# Designing an antibody against the FeoA loop: mutations at the interface, one variant at a time

A phenylalanine followed directly by a proline gives this site its character: a greasy, rigid corner in a loop, with a leucine just before it and charged residues not far away. It belongs to ferrous iron transport protein A (FeoA) from Rhodospirillales, a small protein associated with bacterial iron uptake; the chain used here may be one domain of it.

Target sequence: MVSNDLSGIAGESLFPLSTAVAGDRLVISALDAGKGLGRRLADLGLPIGTEIEVVHRQHGGRLVVARDASRVALGASMTRKIMVRRSNGAGTGETTE

The binder is an antibody Fv, a heavy (H:) and a light (L:) variable domain, numbered sequentially along each chain as shown.

Starting design: VH: EVQLQESGPSLVKPSQTLSLTCSVTGDSIYNDYWSWIRKFPGNKLEYMGYIDLEGKTYYHPSLKSRISITRDTSKNQHYLQLSSVTTEDTATYYCANLIRGYWGEGTLVTVSA VL: DIVLTQSPATLSVTPGDSVSLSCRASQSIRIHLHWYQQKSHESPRLLIKYISMQASGIPSRFSGSGSGTDFTLSINSVETEDFGMYFCQQSYNGSTTFGGGTKLEIK

A model of the two together, with the target as the first chain:
Amino acid sequence: MVSNDLSGIAGESLFPLSTAVAGDRLVISALDAGKGLGRRLADLGLPIGTEIEVVHRQHGGRLVVARDASRVALGASMTRKIMVRRSNGAGTGETTE
Amino acid sequence: EVQLQESGPSLVKPSQTLSLTCSVTGDSIYNDYWSWIRKFPGNKLEYMGYIDLEGKTYYHPSLKSRISITRDTSKNQHYLQLSSVTTEDTATYYCANLIRGYWGEGTLVTVSA
Amino acid sequence: DIVLTQSPATLSVTPGDSVSLSCRASQSIRIHLHWYQQKSHESPRLLIKYISMQASGIPSRFSGSGSGTDFTLSINSVETEDFGMYFCQQSYNGSTTFGGGTKLEIK
Repeated sequence: MVSNDLSGIAGESLFPLSTAVAGDRLVISALDAGKGLGRRLADLGLPIGTEIEVVHRQHGGRLVVARDASRVALGASMTRKIMVRRSNGAGTGETTE
Repeated sequence: EVQLQESGPSLVKPSQTLSLTCSVTGDSIYNDYWSWIRKFPGNKLEYMGYIDLEGKTYYHPSLKSRISITRDTSKNQHYLQLSSVTTEDTATYYCANLIRGYWGEGTLVTVSA
Repeated sequence: DIVLTQSPATLSVTPGDSVSLSCRASQSIRIHLHWYQQKSHESPRLLIKYISMQASGIPSRFSGSGSGTDFTLSINSVETEDFGMYFCQQSYNGSTTFGGGTKLEIK
């Protein structure tokens, strides 16, 4: 399958953060939850739109993610409800300039 | 708790523009994803397109020349317009949030002379 | 477009039977396969997302399995409320398509 153009990005290509593996570079794109999770993520510096990297997986579906220099541990219940897309620096979903 | 309701005309003449409204209650449409899907006679479902959290729209290529999805966050509504309809556009139209699994009740639109 | 082929087109069963519904994708869609139920005069209801994740409020008798191109929805001990249409949906790579459906009807 070809890479997405701008019309093919967001919502419909999303997957749960809980399925991600170490080294994945991702963008937090949607929440399968009410407003409480969104506020909690914003308080952690991980609002929708934030690019993260999965640093490693921990036991029970927990993940450690990096945003810039900060690392945040996320529990399994959160990672199942945080929907992400892959961040692709090579033309997919990316704007120039 | 979250409810979606489609509204608009049930009968549209060929060559006219079909216009539907999706009203959302129980949550804000801001910062989320909203889709339109239609179901043809014979139970065939077709994804039409969506509007993303930034207000950008994405349409199925077969409809791209005739479709417009818009929103008004102050009214908590999003809209479908489909121009130049034919009898082949007769279907039940649903609005949805496919990420969360919310669907409206659907509205049957018949395109007939 | 990625084509989803559901089989069988119709299943006639007695309440209490266990059944499996098949969905085959024309190419690998990795984990991006979801299942819906639609009863007569109702909107679609999400049952299973991402192959095997049960949606909120869905009875445990519904389960999903599969990988890549071949996916299965299983219903353990069908109840009278389960009769209706079942659709698979894929959301791989920014595209969305639905299968043609399987009708589950009472024998």

The corner is target F15 and P16, with L14 before them. In the starting model, L:Y50 lay across L14, F15, P16 and M83, while L:H32 touched S13 and F15. Beside them, L:K49 formed a salt bridge with target D32. The heavy chain covered the neighboring strand, S29 and A30, through H:Y33, and H:R100 hydrogen-bonded to the backbone of A33.

Both the structures and the judgments of binding below were computed from predicted complexes; nothing was measured. Each variant is compared with the reference, meaning the best design up to that point.

## H:Y33E with L:Y92D

The first variant carried Y to E at position 33 of CDR-H1 and Y to D at position 92 of CDR-L3. H:Y33 had rested on target A30 and hydrogen-bonded to the backbone of S29. L:Y92 only grazed M1 and S13.

Predicted binding was much weaker, so the starting design remained the reference. The model no longer placed the antibody with confidence, leaving no new contacts to interpret. Both mutations replaced an aromatic ring with a small or medium acid, which probably cost nonpolar contact, but the pair cannot be separated.

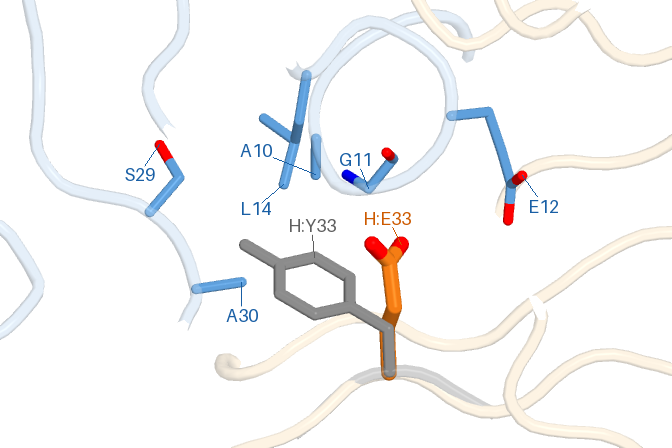
Close-up of H:Y33E laid onto the earlier design's pose, with the old side chain gray, the new one orange and target residues, including S29 and A30, blue. These views use one predicted model apiece and draw its polar contacts as dashes; a bond that most other predictions lack is treated as absent in the text.

## H:L53Y

This variant had a single mutation, L to Y at position 53 of CDR-H2. The leucine had made only slight contact with target S29 and I48.

Predicted binding was stronger, and the variant became the new reference. H:Y53 now lay against S29, I48 and G49 and hydrogen-bonded to target R85. The whole pose shifted too, bringing H:Y50 onto G11 and into a hydrogen bond with the backbone of E12. The likely reason is that tyrosine is larger than leucine and adds a polar group, so it can cover the strand and also engage an arginine.

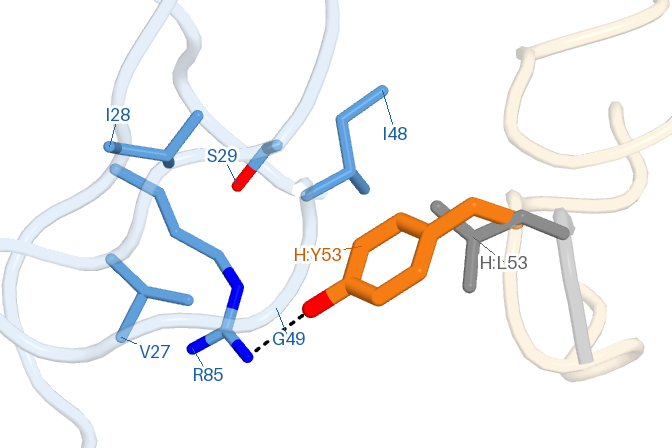
Close-up of H:L53Y, with the old side chain gray, the new one orange and target residues, including S29, I48, G49 and R85, blue.

## H:Y50A with H:Y59F

Two CDR-H2 mutations came together here: Y to A at position 50 and Y to F at position 59. In the reference, H:Y50 touched target G11 and hydrogen-bonded to the backbone of E12, whereas H:Y59 had no steady contact with the target.

The calculation disfavored this variant, and the reference stayed in place. H:A50 reached nothing on the target, H:F59 was as uninvolved as the tyrosine before it, and the pose moved. Alanine is probably too small to replace what the tyrosine did, although the second mutation may have contributed.

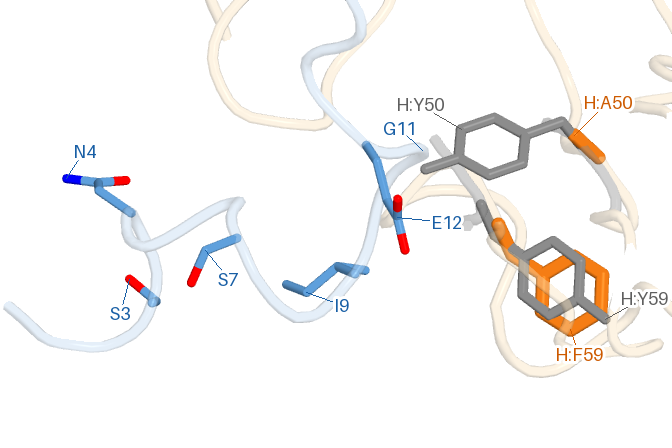
Close-up of H:Y59F and H:Y50A, with the old side chains gray, the new ones orange and target residues, including G11 and E12, blue.

## H:Y58G with L:Y92H

This variant combined Y to G at position 58 of CDR-H2 with Y to H at position 92 of CDR-L3. H:Y58 had been resting on target A10 and G11; L:Y92 made glancing contact with S13 and E97.

It came out far behind in the prediction, and the reference was kept. Again there was no reliable placement from which to read contacts. Glycine has no side chain with which to cover A10 and G11, a plausible part of the loss, but the histidine was changed in at the same time and the shares are unknown.

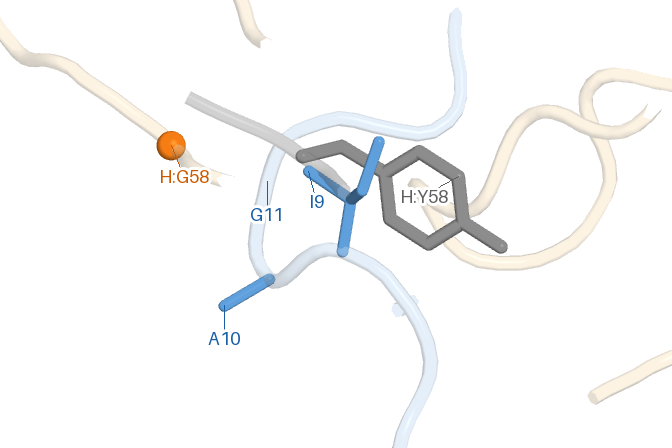
Close-up of H:Y58G, with the old side chain gray, the new one orange and target residues I9, A10 and G11 blue.

## H:Y59F with H:I99L

Y to F at position 59 of CDR-H2 appeared again, this time with I to L at position 99 of CDR-H3. H:Y59 still had no steady target contact. H:I99 sat against target L14 and A30.

Predicted binding was sharply reduced, and the reference did not change. The antibody's placement became unreliable. Isoleucine and leucine are alike in size and greasiness, so simple chemistry does not account for so large a drop, and the contacts offer no explanation.

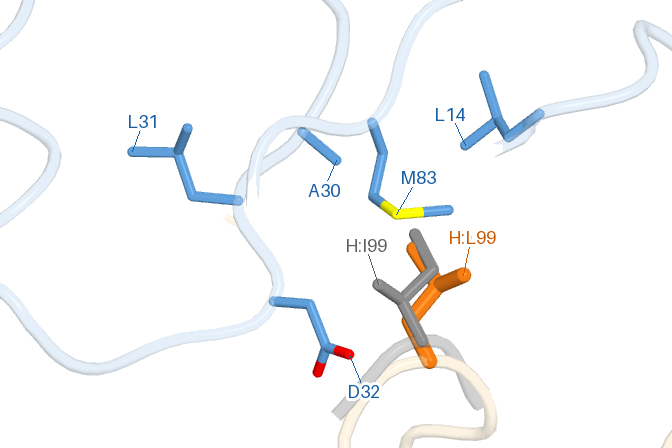
Close-up of H:I99L, with the old side chain gray, the new one orange and target residues, including L14, A30 and D32, blue.

## H:N31I

The only mutation was N to I at position 31 of CDR-H1, where the asparagine had rested on target I48.

This variant was disfavored by the calculation, and the reference held. H:I31 made only marginal contact with I48, even though both are hydrophobic. Nearby, H:D27 gained contact with G34 and a hydrogen bond to the backbone of K35, and H:I29 reached K35. These gains did not bring a better prediction; the weakened contact with I48 may be part of the reason.

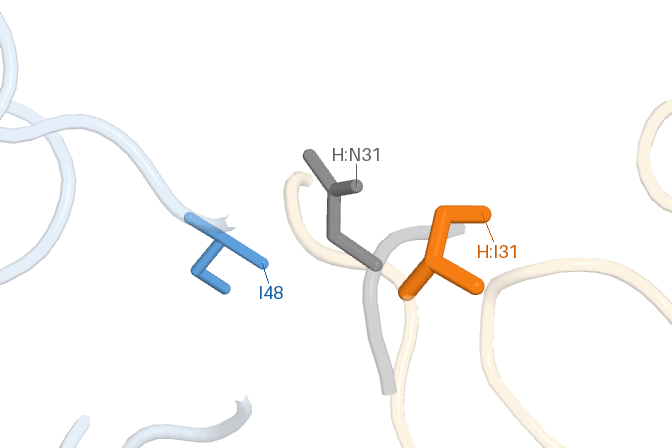
Close-up of H:N31I, with the old side chain gray, the new one orange and target residue I48 blue.

## H:T57S with H:I99V

This pair was T to S at position 57 of CDR-H2 and I to V at position 99 of CDR-H3. H:T57 had no steady target contact, while H:I99 touched L14 and A30.

Predicted binding was essentially unchanged, and the reference was retained. H:V99 kept A30, lost L14 and picked up D32; H:S57 remained uninvolved. H:Y50 also lost its contacts with G11 and E12. Valine is smaller than isoleucine but still hydrophobic, which may be why the exchange was tolerated.

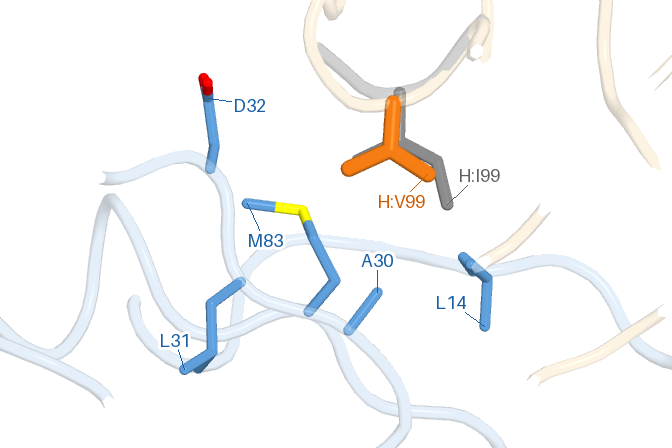
Close-up of H:I99V, with the old side chain gray, the new one orange and target residues, including L14, A30 and D32, blue.

## H:N31L with L:N93T

Position 31 of CDR-H1 changed again, now N to L, together with N to T at position 93 of CDR-L3. H:N31 had rested on target I48, and the backbone of L:N93 had hydrogen-bonded to S13.

The variant came out ahead in the prediction and became the reference. H:L31 lay against I48, as the asparagine had, while L:T93 made only slight contact with S13, and the pose shifted. Greasiness at position 31 cannot be the whole explanation, because isoleucine there was disfavored. The contacts do not show which mutation helped.

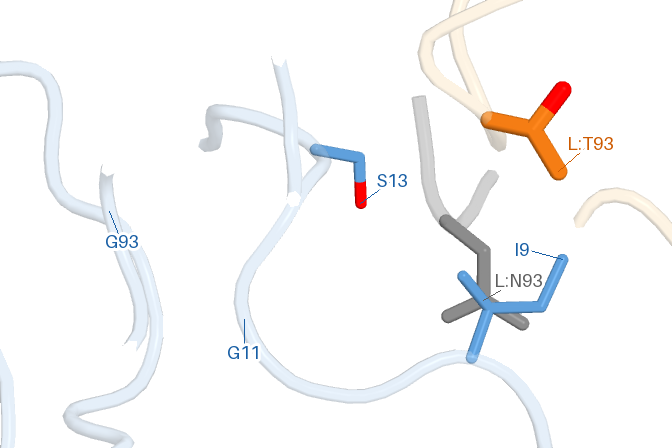
Close-up of L:N93T, with the old side chain gray, the new one orange and target residues, including I9, G11 and S13, blue.

## H:Y30T with L:I31M

Here Y to T at position 30 of CDR-H1 accompanied I to M at position 31 of CDR-L1. H:Y30 had no steady target contact. L:I31 sat against target T19.

Predicted binding was much weaker, so the reference stood. L:M31 kept T19 and added F15, but the pose moved: H:D27 left K35, H:Y33 exchanged A30 for E12, and L:H32 lost its hydrogen bond to the backbone of L14. Those losses probably outweighed the extra contact with F15, though neither mutation can be blamed alone.

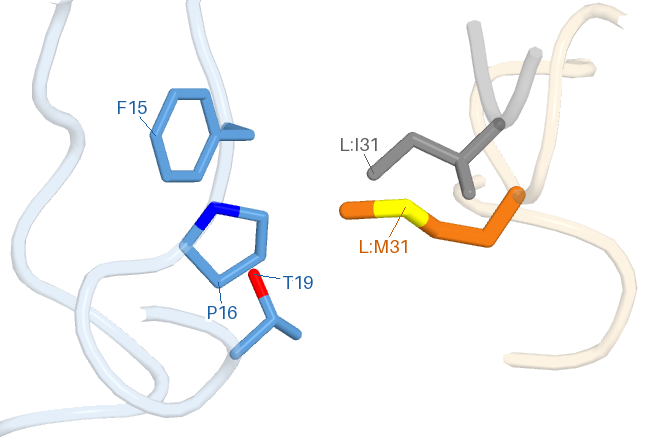
Close-up of L:I31M, with the old side chain gray, the new one orange and target residues F15, P16 and T19 blue.

## L:Y50R with L:G94S

This variant joined Y to R at position 50 of CDR-L2 to G to S at position 94 of CDR-L3. L:Y50 covered F15, P16 and M83 and hydrogen-bonded to the backbone of L14. L:G94 just touched E12.

The calculation strongly disfavored it, and the reference was unchanged. L:R50 kept P16 and formed a salt bridge with target D32, but gave up F15, M83 and the L14 backbone. L:S94 grazed I9 through E12, and L:I31 and L:H32 lost contacts elsewhere. A charged chain is probably a poor substitute for an aromatic ring on this greasy corner, with the caveat that serine came along.

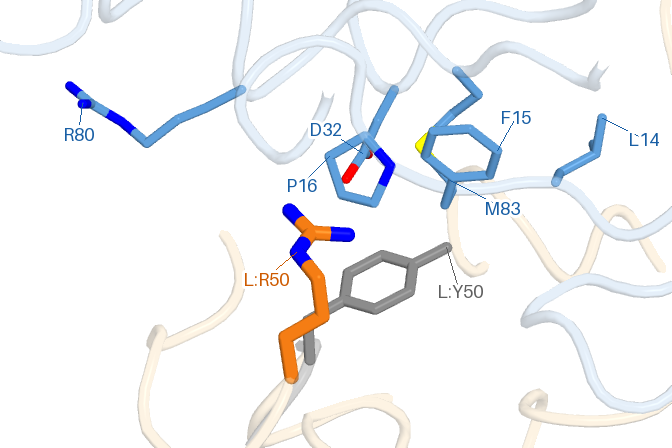
Close-up of L:Y50R, with the old side chain gray, the new one orange and target residues, including F15, P16, D32 and M83, blue.

## H:K56R

One basic residue replaced another: K to R at position 56 of CDR-H2. The lysine had no steady contact with the target.

Predicted binding was weaker, and the reference remained. The arginine was far from idle, touching N4 and L6 and forming a salt bridge with E12. It also came close to target R85, and the shifted pose lost the hydrogen bond from L:H32 to the backbone of L14. Repulsion between like charges may have offset some of the gain.

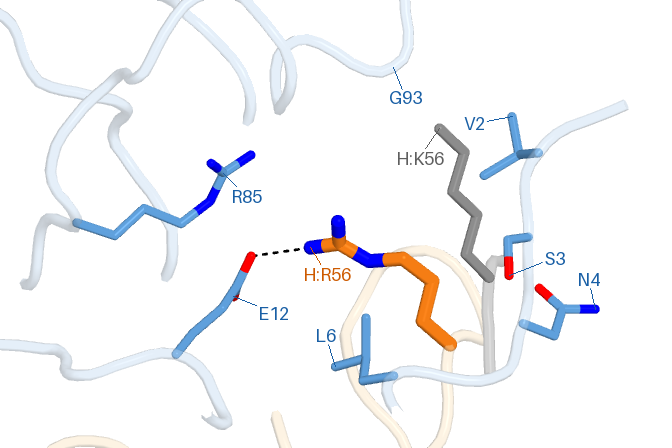
Close-up of H:K56R, with the old side chain gray, the new one orange and target residues, including N4, L6, E12 and R85, blue.

## H:D32N

The mutation was D to N at position 32 of CDR-H1, a residue without steady target contact.

This variant fell behind in the prediction, leaving the reference as it was. Asparagine made no steady contact either, but the pose changed. H:R100 gained a salt bridge with target D32, and L:R30 gained one with E12. In exchange, H:D27 left K35 and H:Y33 left S29 and A30. Losing that heavy-chain contact is a possible reason, though why so remote a mutation moved the pose is not evident.

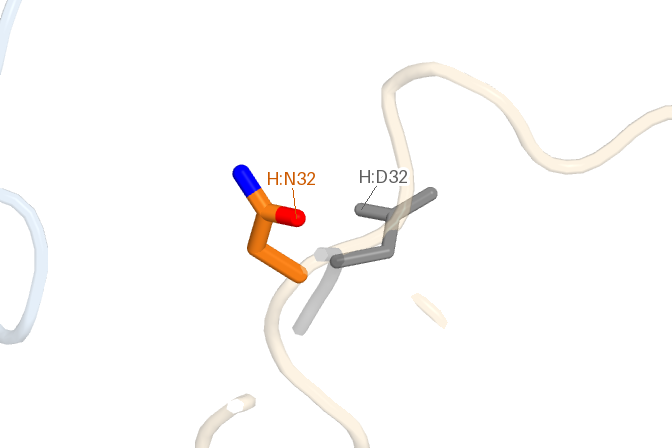
Close-up of H:D32N, with the old binder laid onto the new pose, the old side chain gray and the new one orange; no target residue is close enough to be drawn.

## H:S28D

Next came S to D at position 28 of CDR-H1. The serine had only brushed target K35.

Predicted binding was reduced, and the reference was kept. H:D28 did form a salt bridge with K35, as opposite charges should. But H:D27 lost its own contact with K35, H:Y53 moved off G49 and H:I99 off A30. The new acid seems to have displaced an existing neighbor instead of adding to it.

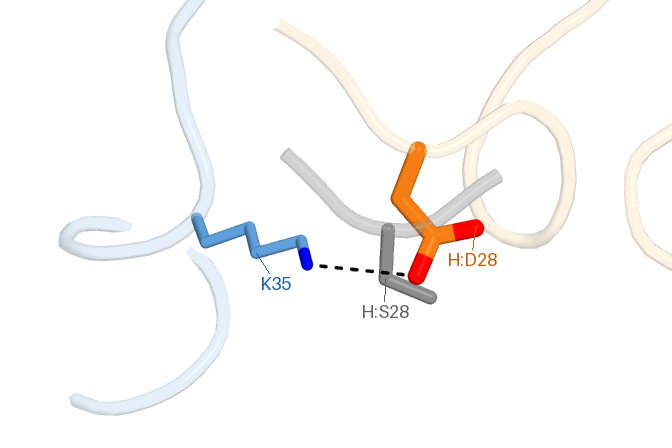
Close-up of H:S28D, with the old side chain gray, the new one orange and target residue K35 blue.

## L:H32F with L:T96K

Two light-chain mutations were made: H to F at position 32 of CDR-L1 and T to K at position 96 of CDR-L3. L:H32 touched F15 and hydrogen-bonded to the backbone of L14; L:T96 had no steady target contact.

Predicted binding was improved, and this variant became the reference. L:F32 lay against I9, S13 and F15, while L:K96 still reached nothing steadily. The shifted pose also moved L:R30 away from target R86, a like charge. Phenylalanine is more hydrophobic than histidine and probably suits I9 and F15 better, but the lysine's share was not isolated.

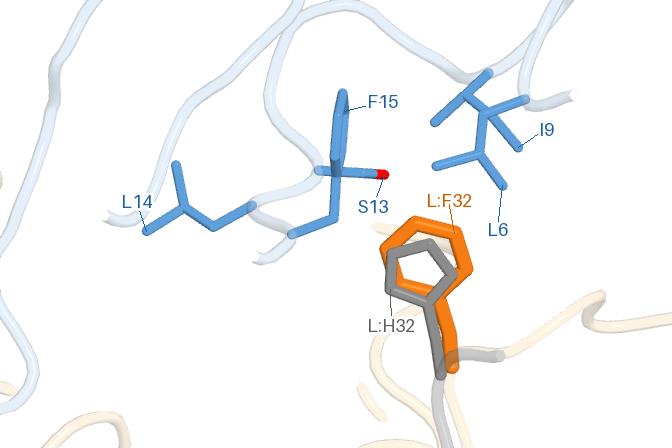
Close-up of L:H32F, with the old side chain gray, the new one orange and target residues, including I9, S13, L14 and F15, blue.

## L:K49A

The mutation was K to A at position 49, a light-chain framework residue whose lysine held a salt bridge with target D32.

This variant was heavily disfavored by the calculation, and the reference stood. L:A49 had no steady target contact, the pose shifted, and L:I31 lost T19. With only one mutation present, the change can be traced to this position. Alanine has neither the charge nor the length to answer D32, the probable root of the loss.

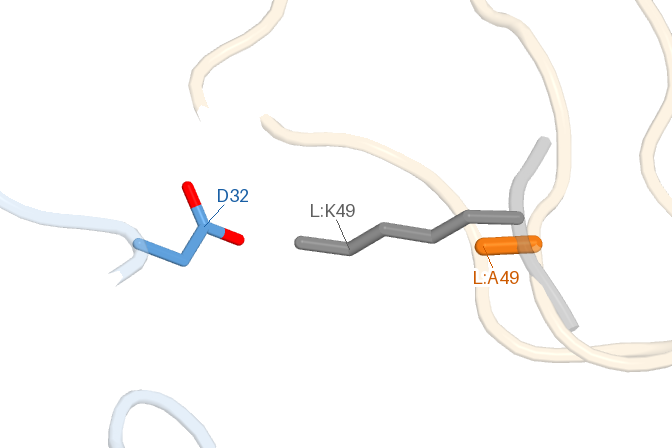
Close-up of L:K49A, with the old side chain gray, the new one orange and target residue D32 blue.

## The final design

The overall best was the variant with L:H32F and L:T96K, which also carried H:L53Y, H:N31L and L:N93T. Its predicted binding was much stronger than the starting design's, with moderate confidence in the modelled interface.

Final design: VH: EVQLQESGPSLVKPSQTLSLTCSVTGDSIYLDYWSWIRKFPGNKLEYMGYIDYEGKTYYHPSLKSRISITRDTSKNQHYLQLSSVTTEDTATYYCANLIRGYWGEGTLVTVSA VL: DIVLTQSPATLSVTPGDSVSLSCRASQSIRIFLHWYQQKSHESPRLLIKYISMQASGIPSRFSGSGSGTDFTLSINSVETEDFGMYFCQQSYTGSKTFGGGTKLEIK

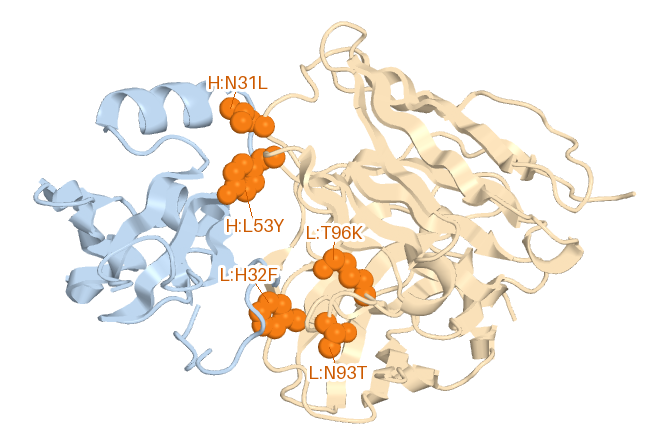
The whole final complex, with the target pale blue, the binder pale orange and the side chains that differ from the start shown as orange spheres.

## What this target wants from a binder

The predictions favor an aromatic, hydrophobic light-chain surface over the L14, F15 and P16 corner. L:Y50 carries much of it, and arginine there did badly, though alongside a second mutation. L:F32 extends the surface to I9, with similar doubt about its partner. Beside it, a basic residue at L:49 should answer target D32; this is among the clearest lessons, since alanine was tested alone.

On the heavy chain, the clearest gain was tyrosine at H:53, which covers S29, I48 and G49 and reaches R85. H:Y33 appears to want its aromatic ring, and H:99 a hydrophobic side chain, though of a particular shape: valine was tolerated and leucine was not, each with a partner mutation. At H:31, leucine came through in a pair while isoleucine alone did not, so hydrophobicity is no sufficient guide.

What to avoid is adding charge merely because an opposite charge lies nearby. H:K56R and H:S28D each formed a new salt bridge, yet both were predicted to bind less well as contacts elsewhere were lost. A new contact is worth having here only if the pose keeps the old ones that matter.